Q: The patch of ClpS considered here is built from helices, and it mixes greasy side chains, several of them methionines, with acids, amides and a histidine. How does a nanobody cover the oily parts without stranding the polar ones? The target is the ATP-dependent Clp protease adapter protein ClpS from Cyanophyceae, with this sequence: MSVETLERSSTVRKPAPRYRVLLHNDDYNSMEYVVQTLMQTVASLTQPQAVDIMMEAHTNGLALVITCAQEHAEFYCETLKNHGLISTMEPDE
The starting nanobody, which serves as the first reference, is: QVQLVETGGGSVQAGDSLTLSCAASERSISEYNMGWYRQVPGKEREPVAALIWFSGSTNYADSVEGRFTISRDNAKNTMYLRMSSLKPEDTAVYYCAALDYEVGIRFDFYWGQGTQVTVSS

Predicted starting complex, target first:
């Protein structure tokens, strides 16, 4: 058995920068529409998670939707905005 | 369907504390996103505090953060809102609510009857 796999582990590269996709409160869209749009846009979200995100934005004004690679974050953020939601993204520090 | 009954409202002076209770029946409150809302006559009902079910976190409106605390006692099937350092602008009818997410397609709150809180300066 060779140890080349262990060398592959020791050369692990620094992770790609990640971005936080945020949902802001809005007073115009129904709660149903927000939850539905979150689940359709971010396939990894379960219904309980989407409901929690909607409620956090509703009560606190801002909620984290997902943290992911930049291209995915750009897609999610633009898709949410195209559906009439208020979304931003920022680097995850 | 979950049924909700608020108690604990009343008249107090600025700076006082007051605790509202929301007793639930027919269903356990541990199965819902639960919250407190308030309404001043002529204005829309606004969120005050929430228990976020899946994450377990609590959220507060900016106007009450640091002064109000939402909590629950699952054994008594009751949610609470402890309100401290009350201000005249906290005067409103307070409603407890449970978000019905069992339906998946329909997202309605089930509301209590409301309890009046009046804060005099």
């Amino acid at each position: 058995m060779s140890v080349e796999t262990l060398e592959r582990s020791s050369t692990v590269r620094k992770p790609a920068p990640r971005y936080r996709v945020l949902l802001h409160n809005d007073d115009y869209n129904s709660m149903e529409y927000v939850v539905q749009t979150l689940m359709q846009t971010v396939a990894s979200l379960t219904q309980p998670q989407a409901v929690d995100i909607m409620m956090e934005a509703h009560t606190n004004g801002l909620a984290l939707v997902i943290t992911c690679a930049q291209e995915h974050a750009e897609f999610y953020c633009e898709t949410l905005k195209n559906h009439g939601l208020i979304s931003t993204m920022e680097p995850d520090e | 369907q979950v049924q909700l009954v608020e108690t604990g409202g009343g008249s107090v002076q600025a700076g006082d504390s007051l605790t509202l209770s929301c007793a639930a029946s027919e269903r356990s409150i541990s199965e819902y996103n639960m919250g407190w809302y308030r309404q001043v006559p002529g204005k829309e009902r606004e969120p005050v505090a929430a228990l976020i079910w899946f994450s377990g976190s609590t959220n507060y409106a900016d106007s009450v953060e640091g002064r109000f605390t939402i909590s629950r006692d699952n054994a008594k099937n009751t949610m609470y809102l402890r309100m401290s350092s009350l201000k005249p602008e906290d005067t409103a009818v307070y409603y407890c609510a449970a978000l019905d997410y069992e339906v998946g397609i329909r997202f309605d709150f089930y509301w209590g009857q409301g309890t009046q809180v009046t804060v005099s300066s």

A: It needs nonpolar and aromatic side chains for the greasy patches, and hydrogen bonds for the polar groups between them. In the starting model, CDR2 does much of this. Ile52 lies against target Asp52, Met55 and Glu56, Phe54 covers target Pro48 and Gln49, and the backbones of Phe54 and Ser55 hydrogen-bond to target Asp52. In CDR3, Phe107 meets target Glu32, Val35 and Val51. Nothing here has been tested at the bench: the structures and the verdicts on binding are all computed.

Q: Take Phe54Tyr/Ile105Leu/Phe107Ile, one change in CDR2 and two in CDR3. Residue 105 has no steady contact with the target.

A: This design is inferior by the score, so the reference stays. Phe54 and Phe107 both hold target surface beforehand, but the model gives no reliable pose for the variant. What replaces those contacts is unknown, and the three changes cannot be separated.

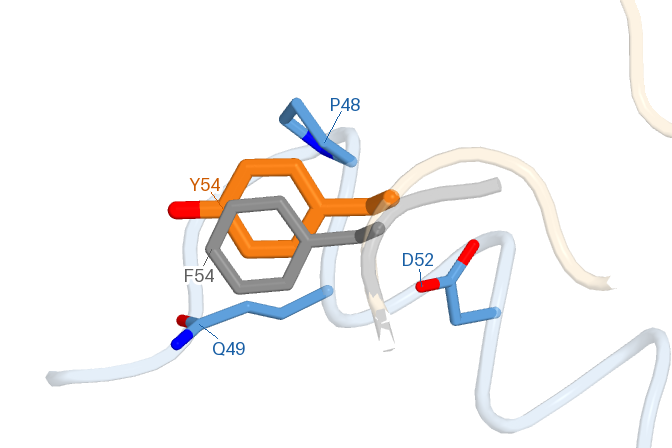
Close-up of Phe54Tyr, old side chain gray and new one orange, with target Pro48, Gln49 and Asp52 in blue. In every panel, a dashed line is a polar contact in that particular model; the description keeps to bonds found in a majority of the models.

Q: And Asn59Tyr/Ile105Arg/Phe107His? Asn59, at the end of CDR2, touches target Glu56 and Asn60 and hydrogen-bonds to target Thr59.

A: The trio is predicted to be deleterious, and the reference is unchanged. Again no trustworthy pose emerges. One possible reason is that histidine, smaller and more polar than phenylalanine, suits the greasy contacts at 107 less well, but the other two changes could matter as much.

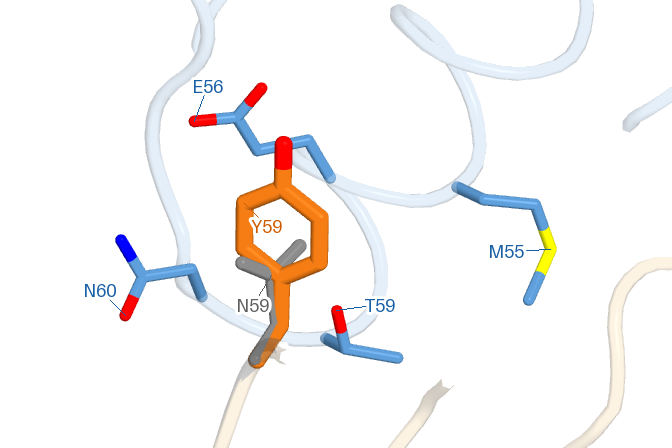
Close-up of Asn59Tyr, laid onto the earlier design's pose, with target Met55, Glu56, Thr59 and Asn60.

Q: Next, Asn33Asp/Ile52Gly/Gly104Ala. Asn33, in CDR1, rests on target Met55; Gly104, in CDR3, only grazes target Gln47.

A: By the score this is inferior too, and it is not carried forward. The variant's contacts cannot be read with confidence. Two of the changes look unfavorable on plain chemistry: Asp33 brings a negative charge towards a surface that already holds acids, and Gly52 removes a nonpolar side chain.

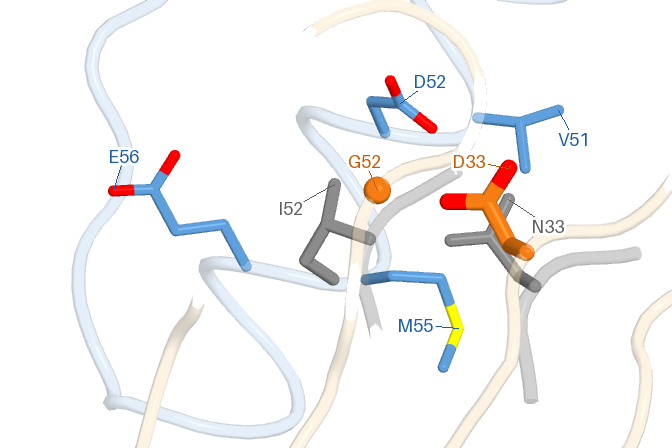
Close-up of Asn33Asp and Ile52Gly, with target Val51, Asp52, Met55 and Glu56.

Q: What about Ile29Leu/Phe54Ala/Arg106Lys? Residues 29 and 106 have no steady target contact.

A: Predicted to be deleterious; the reference holds. Of the three, only Phe54 has clear contacts to lose, and alanine offers far less surface to target Pro48 and Gln49. That is a plausible cause rather than a shown one, since the variant has no dependable pose.

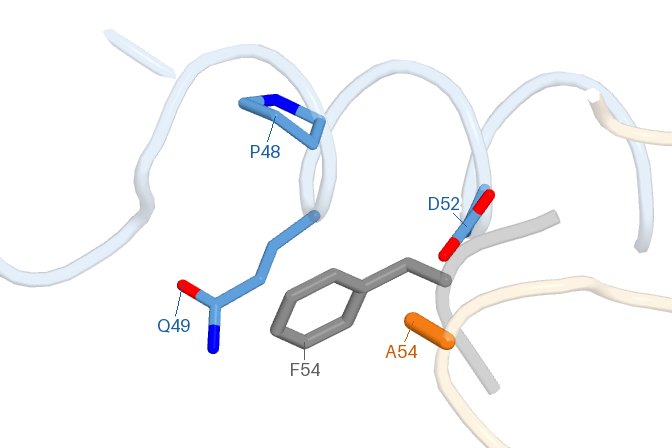
Close-up of Phe54Ala, with target Pro48, Gln49 and Asp52.

Q: Now a single change, Glu102Asp in CDR3, at a position without steady target contact.

A: It is predicted to be neutral, so the reference does not change. Aspartate keeps the negative charge on a shorter side chain, which fits a small effect at a residue that does not hold the target, although the variant's own pose is uncertain.

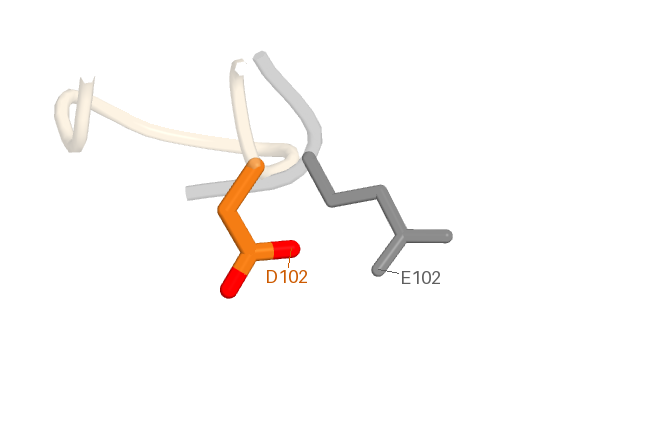
Close-up of Glu102Asp, with no target residue near enough to be drawn.

Q: Another single change: Ser55Thr, in CDR2, where the backbone of residue 55 hydrogen-bonds to target Asp52.

A: The design is inferior by the score, and here the change stands alone. Threonine keeps the hydroxyl and adds a methyl group, so the added bulk may be what this spot tolerates poorly. No reliable pose is available to confirm it. The reference stays.

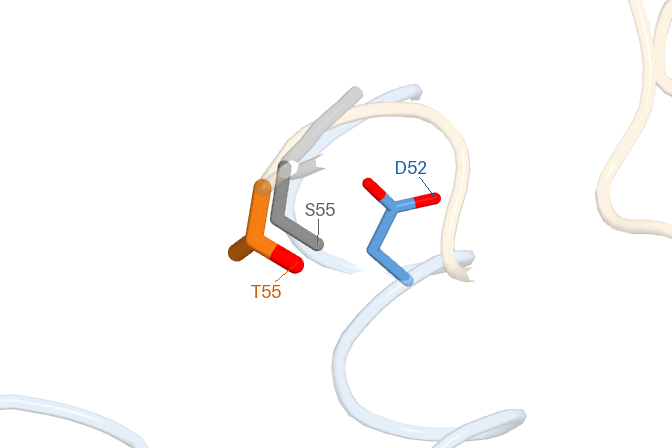
Close-up of Ser55Thr, with target Asp52.

Q: Consider Ile52Leu/Arg106Ser/Phe107Ile, which joins one CDR2 change to two neighbors in CDR3.

A: This design is far superior by the score and becomes the reference. Leu52 keeps target Asp52 and Met55 but leaves Glu56. Ser106 now brushes target Glu32. Ile107 gives up target Val35 and Val51, keeps Glu32, reaches Met31, and adds a backbone hydrogen bond to Glu32. Elsewhere Ser55 gains a hydrogen bond to target Asp52, while Asn59 loses its own to target Thr59. The new polar links may help, but the gain belongs to the set.

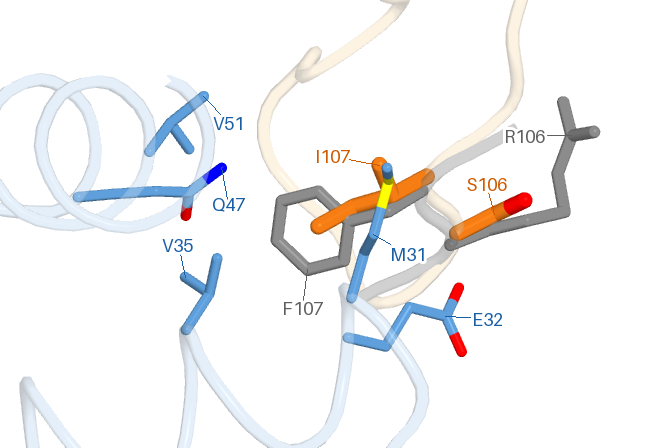
Close-up of Phe107Ile and Arg106Ser, with target Met31, Glu32, Val35, Gln47 and Val51.

Q: From that reference, Ile105Gly alone. Ile105 makes only a slight contact with target Glu32.

A: It is predicted to be beneficial, and it is carried forward. Gly105 has the same slight contact with target Glu32, so the contacts do not explain the gain. Removing an exposed greasy side chain that does little at the interface may be part of it.

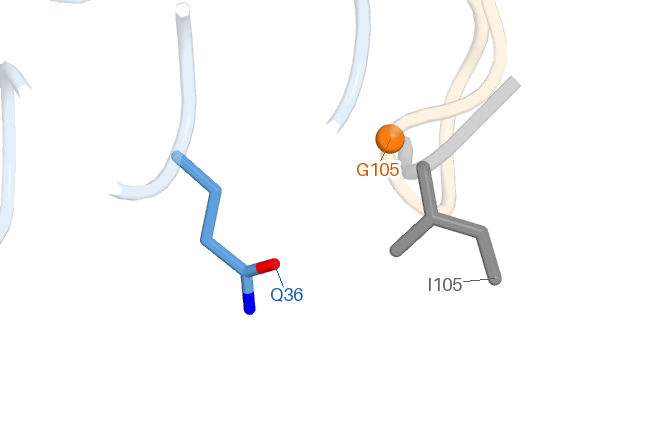
Close-up of Ile105Gly, with target Gln36.

Q: Then Asn33Thr/Phe54Tyr/Val103Pro, one change in each CDR.

A: Superior by the score, and the new reference. Thr33 still rests on target Met55, and Tyr54 keeps target Pro48, Gln49 and the backbone hydrogen bond to Asp52. Pro103 now lightly touches target Gln47, to which the backbone of Glu102 gains a hydrogen bond. Asn59 also gains contact with target Thr59. Some contacts go: Leu52 with target Met55, Tyr101 with target Val35, and Trp53's backbone hydrogen bond to target Asp52. The balance is favorable, but no one change can claim it.

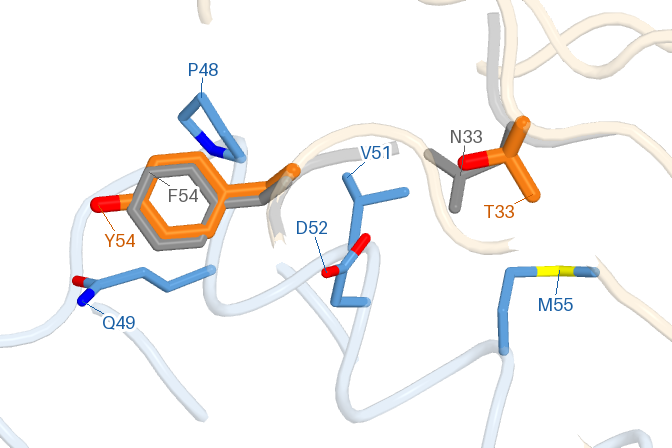
Close-up of Phe54Tyr and Asn33Thr, with target Pro48, Gln49, Val51, Asp52 and Met55.

Q: Ala50Leu/Trp53Met/Gly104Asn? Ala50 and Trp53, both in CDR2, touch target Thr59 and Pro48 respectively, and the backbone of Gly104 hydrogen-bonds to target Gln47.

A: Far inferior by the score, so it is dropped. Leu50 adds target Met55 to Thr59, yet Met53 leaves Pro48 for a faint touch on Asp52, and Asn104 loses its bond to Gln47. Thr33 also parts from target Met55, and Tyr37 from target His58. The extra greasy contact at 50 does not make up for these losses.

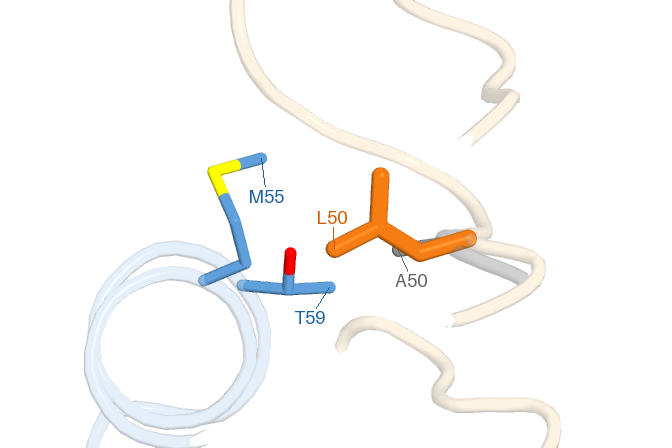
Close-up of Ala50Leu, with target Met55 and Thr59.

Q: And Leu52Gly/Thr58Glu/Ile107Phe? Thr58 does not touch the target.

A: This is predicted to be strongly deleterious, and the reference remains. Phe107 keeps target Met31, Glu32 and the backbone hydrogen bond, and adds Val35 and Met54. Gly52, however, has only a trace of contact with target Asp52, and Glu58 still touches nothing. Trp53 gains a backbone hydrogen bond to target Asp52, while Glu102 loses its own to Gln47. The missing side chain at 52 is a likely contributor, though not an isolated one.

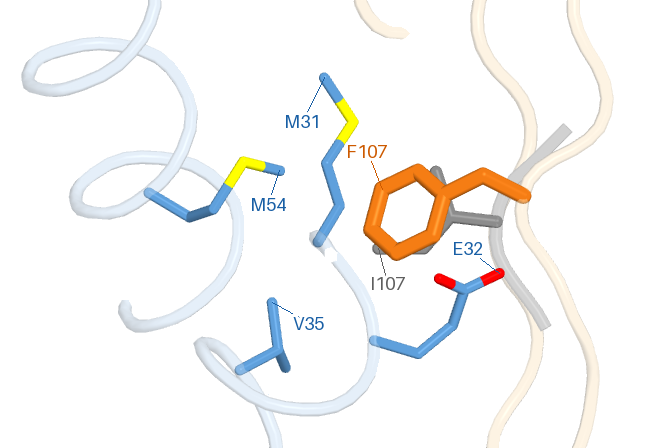
Close-up of Ile107Phe, with target Met31, Glu32, Val35 and Met54.

Q: Thr33Ala/Asn59Thr/Tyr101Asp? Tyr101, in CDR3, lies against target Gln47 and Val51.

A: Inferior by the score, and not adopted. Asp101 keeps both neighbors and adds a hydrogen bond to target Gln47, Thr59 of the binder keeps target Glu56 and Thr59, and Leu52 gains Met55 and Glu56. Against that, Ala33 loses target Met55 and Glu102 its backbone bond to Gln47. A charge beside nonpolar Val51 may also cost something.

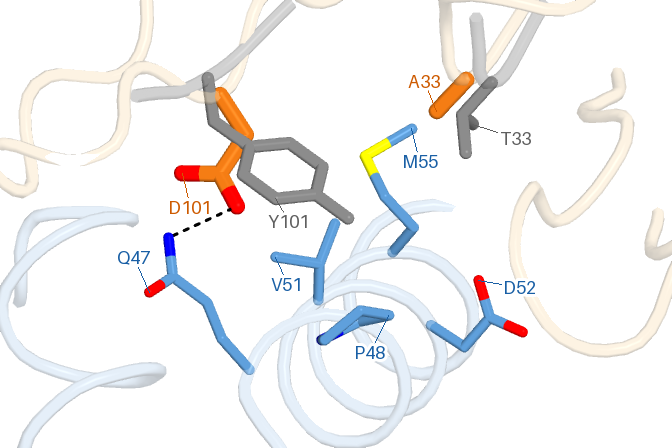
Close-up of Tyr101Asp and Thr33Ala, with target Gln47, Pro48, Val51, Asp52 and Met55.

Q: Tyr54Asn/Tyr101Ser/Ser106Arg removes two tyrosines at once.

A: The model predicts a deleterious effect, and the reference stands. Asn54 keeps target Pro48 and the backbone bond to Asp52, but loses Gln49. Ser101 keeps Val51 and loses Gln47, while Arg106 gives up the faint touch on Glu32. Ile107 gains target Val35. Less aromatic surface is a reasonable explanation, shared between two positions.

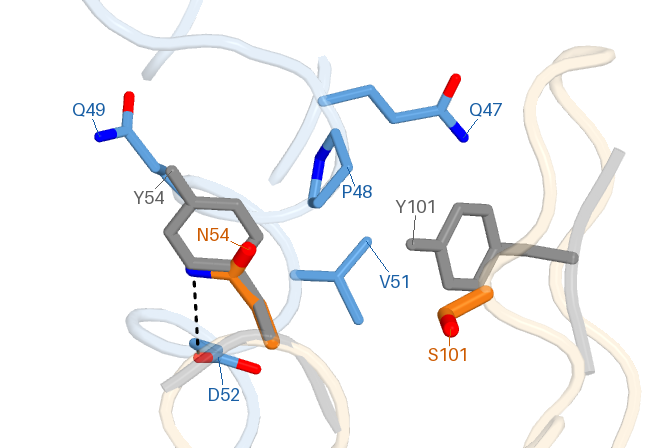
Close-up of Tyr54Asn and Tyr101Ser, with target Gln47, Pro48, Gln49, Val51 and Asp52.

Q: What of Leu52Phe/Pro103Val/Ile107Asn?

A: It scores as inferior and is set aside. Phe52 swaps target Asp52 for Met55, Glu56 and Thr59, and Val103 touches Gln47 as lightly as proline does. Asn107 holds target Met31 and Met55 but loses Glu32, including the backbone hydrogen bond. The whole pose shifts: Tyr37 loses target His58, and Thr33 trades Met55 for a hydrogen bond to Asp52. Larger size at 52 may drive the shift, but the polar Asn107 is an equal suspect.

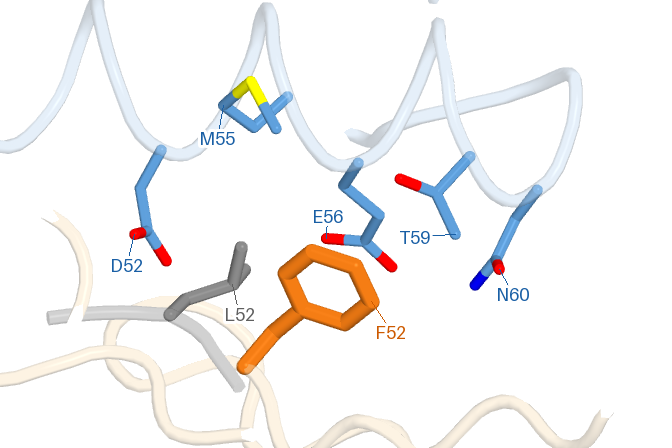
Close-up of Leu52Phe, with target Asp52, Met55, Glu56, Thr59 and Asn60.

Q: Tyr54Pro/Leu99Met/Tyr101Phe? Leu99, in CDR3, sits on target Met55.

A: Far inferior by the score; the reference is kept. All three residues hold the target beforehand, and no reliable pose shows what remains. Proline lacks tyrosine's aromatic ring, which may weigh heavily, but the group does not prove it.

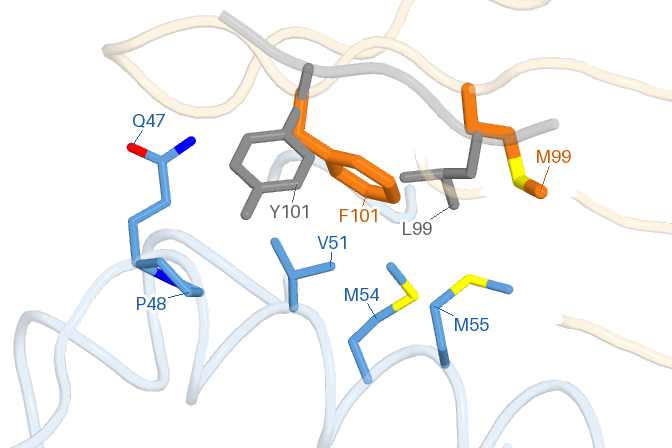
Close-up of Tyr101Phe and Leu99Met, with target Gln47, Pro48, Val51, Met54 and Met55.

Q: Tyr54Arg, by itself?

A: This is predicted to be strongly deleterious, and the effect belongs to this one change. Arg54 still meets target Pro48 but loses Gln49 and the backbone hydrogen bond to Asp52. A flexible charged chain seems a poor substitute for an aromatic ring here, even with an acid close by. The reference is unchanged.

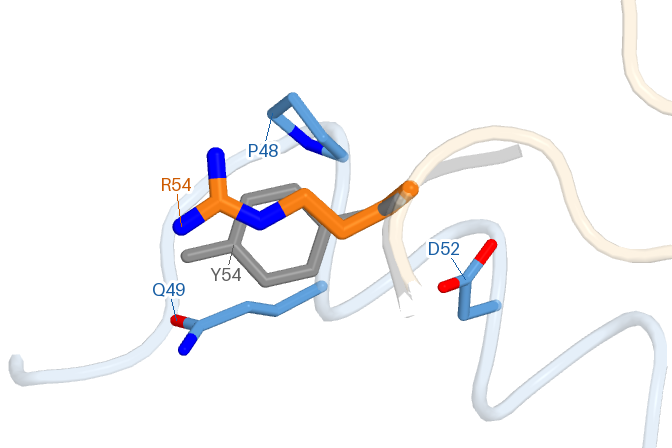
Close-up of Tyr54Arg, with target Pro48, Gln49 and Asp52.

Q: Thr33Tyr/Ala50Arg/Tyr54Ala puts a positive charge at 50, near target Glu56.

A: Inferior by the score, so it goes no further. Arg50 does form a salt bridge with target Glu56 and a hydrogen bond to Asn60, and Tyr33 touches Asp52 as well as Met55. Ala54 even keeps the listed contacts of tyrosine. But Tyr37 loses all contact with target His58, and Pro47 lets go of it too. The new charge pair may not repay what its bulky side chain disturbs.

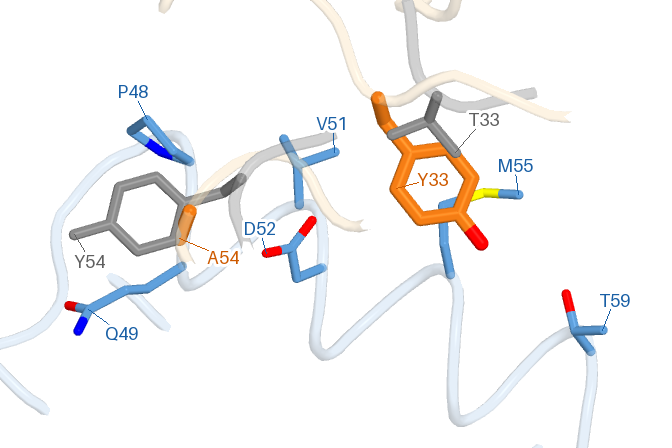
Close-up of Tyr54Ala and Thr33Tyr, with target Pro48, Gln49, Val51, Asp52, Met55 and Thr59.

Q: And Ala50Val/Pro103Arg/Gly104Leu?

A: Predicted to be deleterious; the reference survives. Val50 still touches target Thr59, but Arg103 and Leu104 have no steady contact, and the backbone hydrogen bond from 104 to target Gln47 is gone. Tyr101 gains target Pro48, while Asn59 loses Thr59. The lost hydrogen bond is a plausible part of the cost.

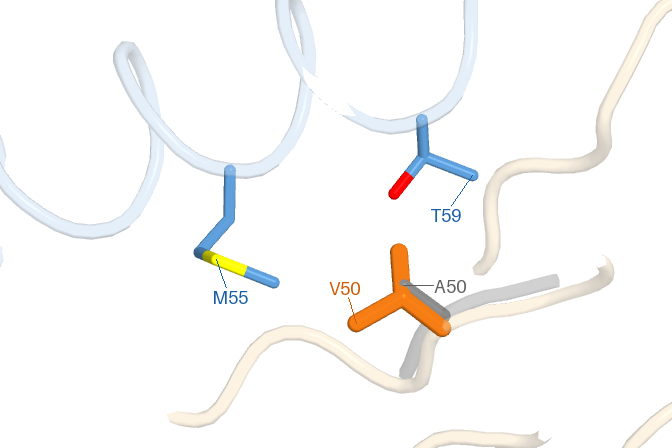
Close-up of Ala50Val, with target Met55 and Thr59.

Q: Which design is best overall, then?

A: The one carrying Asn33Thr, Ile52Leu, Phe54Tyr, Val103Pro, Ile105Gly, Arg106Ser and Phe107Ile. It is far superior to the start by the score, and its predicted interface is confident. Its sequence is: QVQLVETGGGSVQAGDSLTLSCAASERSISEYTMGWYRQVPGKEREPVAALLWYSGSTNYADSVEGRFTISRDNAKNTMYLRMSSLKPEDTAVYYCAALDYEPGGSIDFYWGQGTQVTVSS

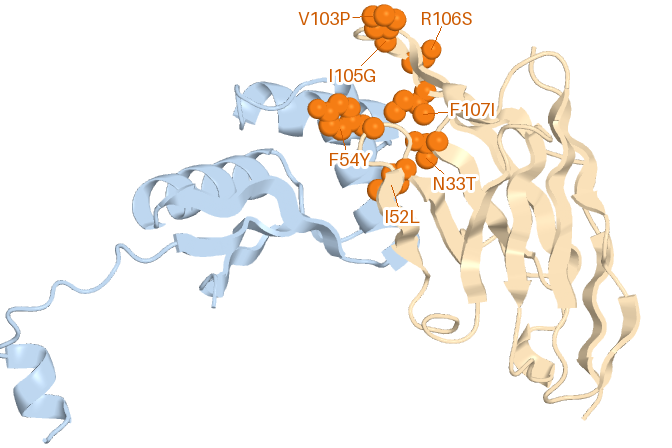
The whole final complex, target pale blue and binder pale orange, with the side chains that differ from the start as orange spheres.

Q: What does this target want from a binder?

A: The predictions favor an aromatic residue at 54, against target Pro48 and Gln49. Arginine alone is strongly deleterious there, and alanine, asparagine and proline appear only in inferior groups. Serine suits 55, beside target Asp52, since threonine alone is inferior. Glycine at 105 is the one clear single gain.

The other lessons are less certain, because the changes came together. Leucine at 52 looks like a good middle size, as glycine and phenylalanine both sit in losing groups. Small residues seem to fit at 33, over target Met55, and at 50, by target Thr59, though Ala33 also appears in a losing group. Trp53 on target Pro48, Leu99 on Met55 and Tyr101 on Gln47 and Val51 are worth keeping. So is Gly104, whose backbone bond to target Gln47 disappears with asparagine or leucine. Isoleucine at 107 works in the best design, with target Met31 and Glu32, but it also occurs in one inferior group.

What to avoid is trading the aromatic at 54 for charge, or adding bulk at 50 to win one more contact. Even a new salt bridge to target Glu56 comes in an inferior design, so a contact gained is worth little if its neighbors let go.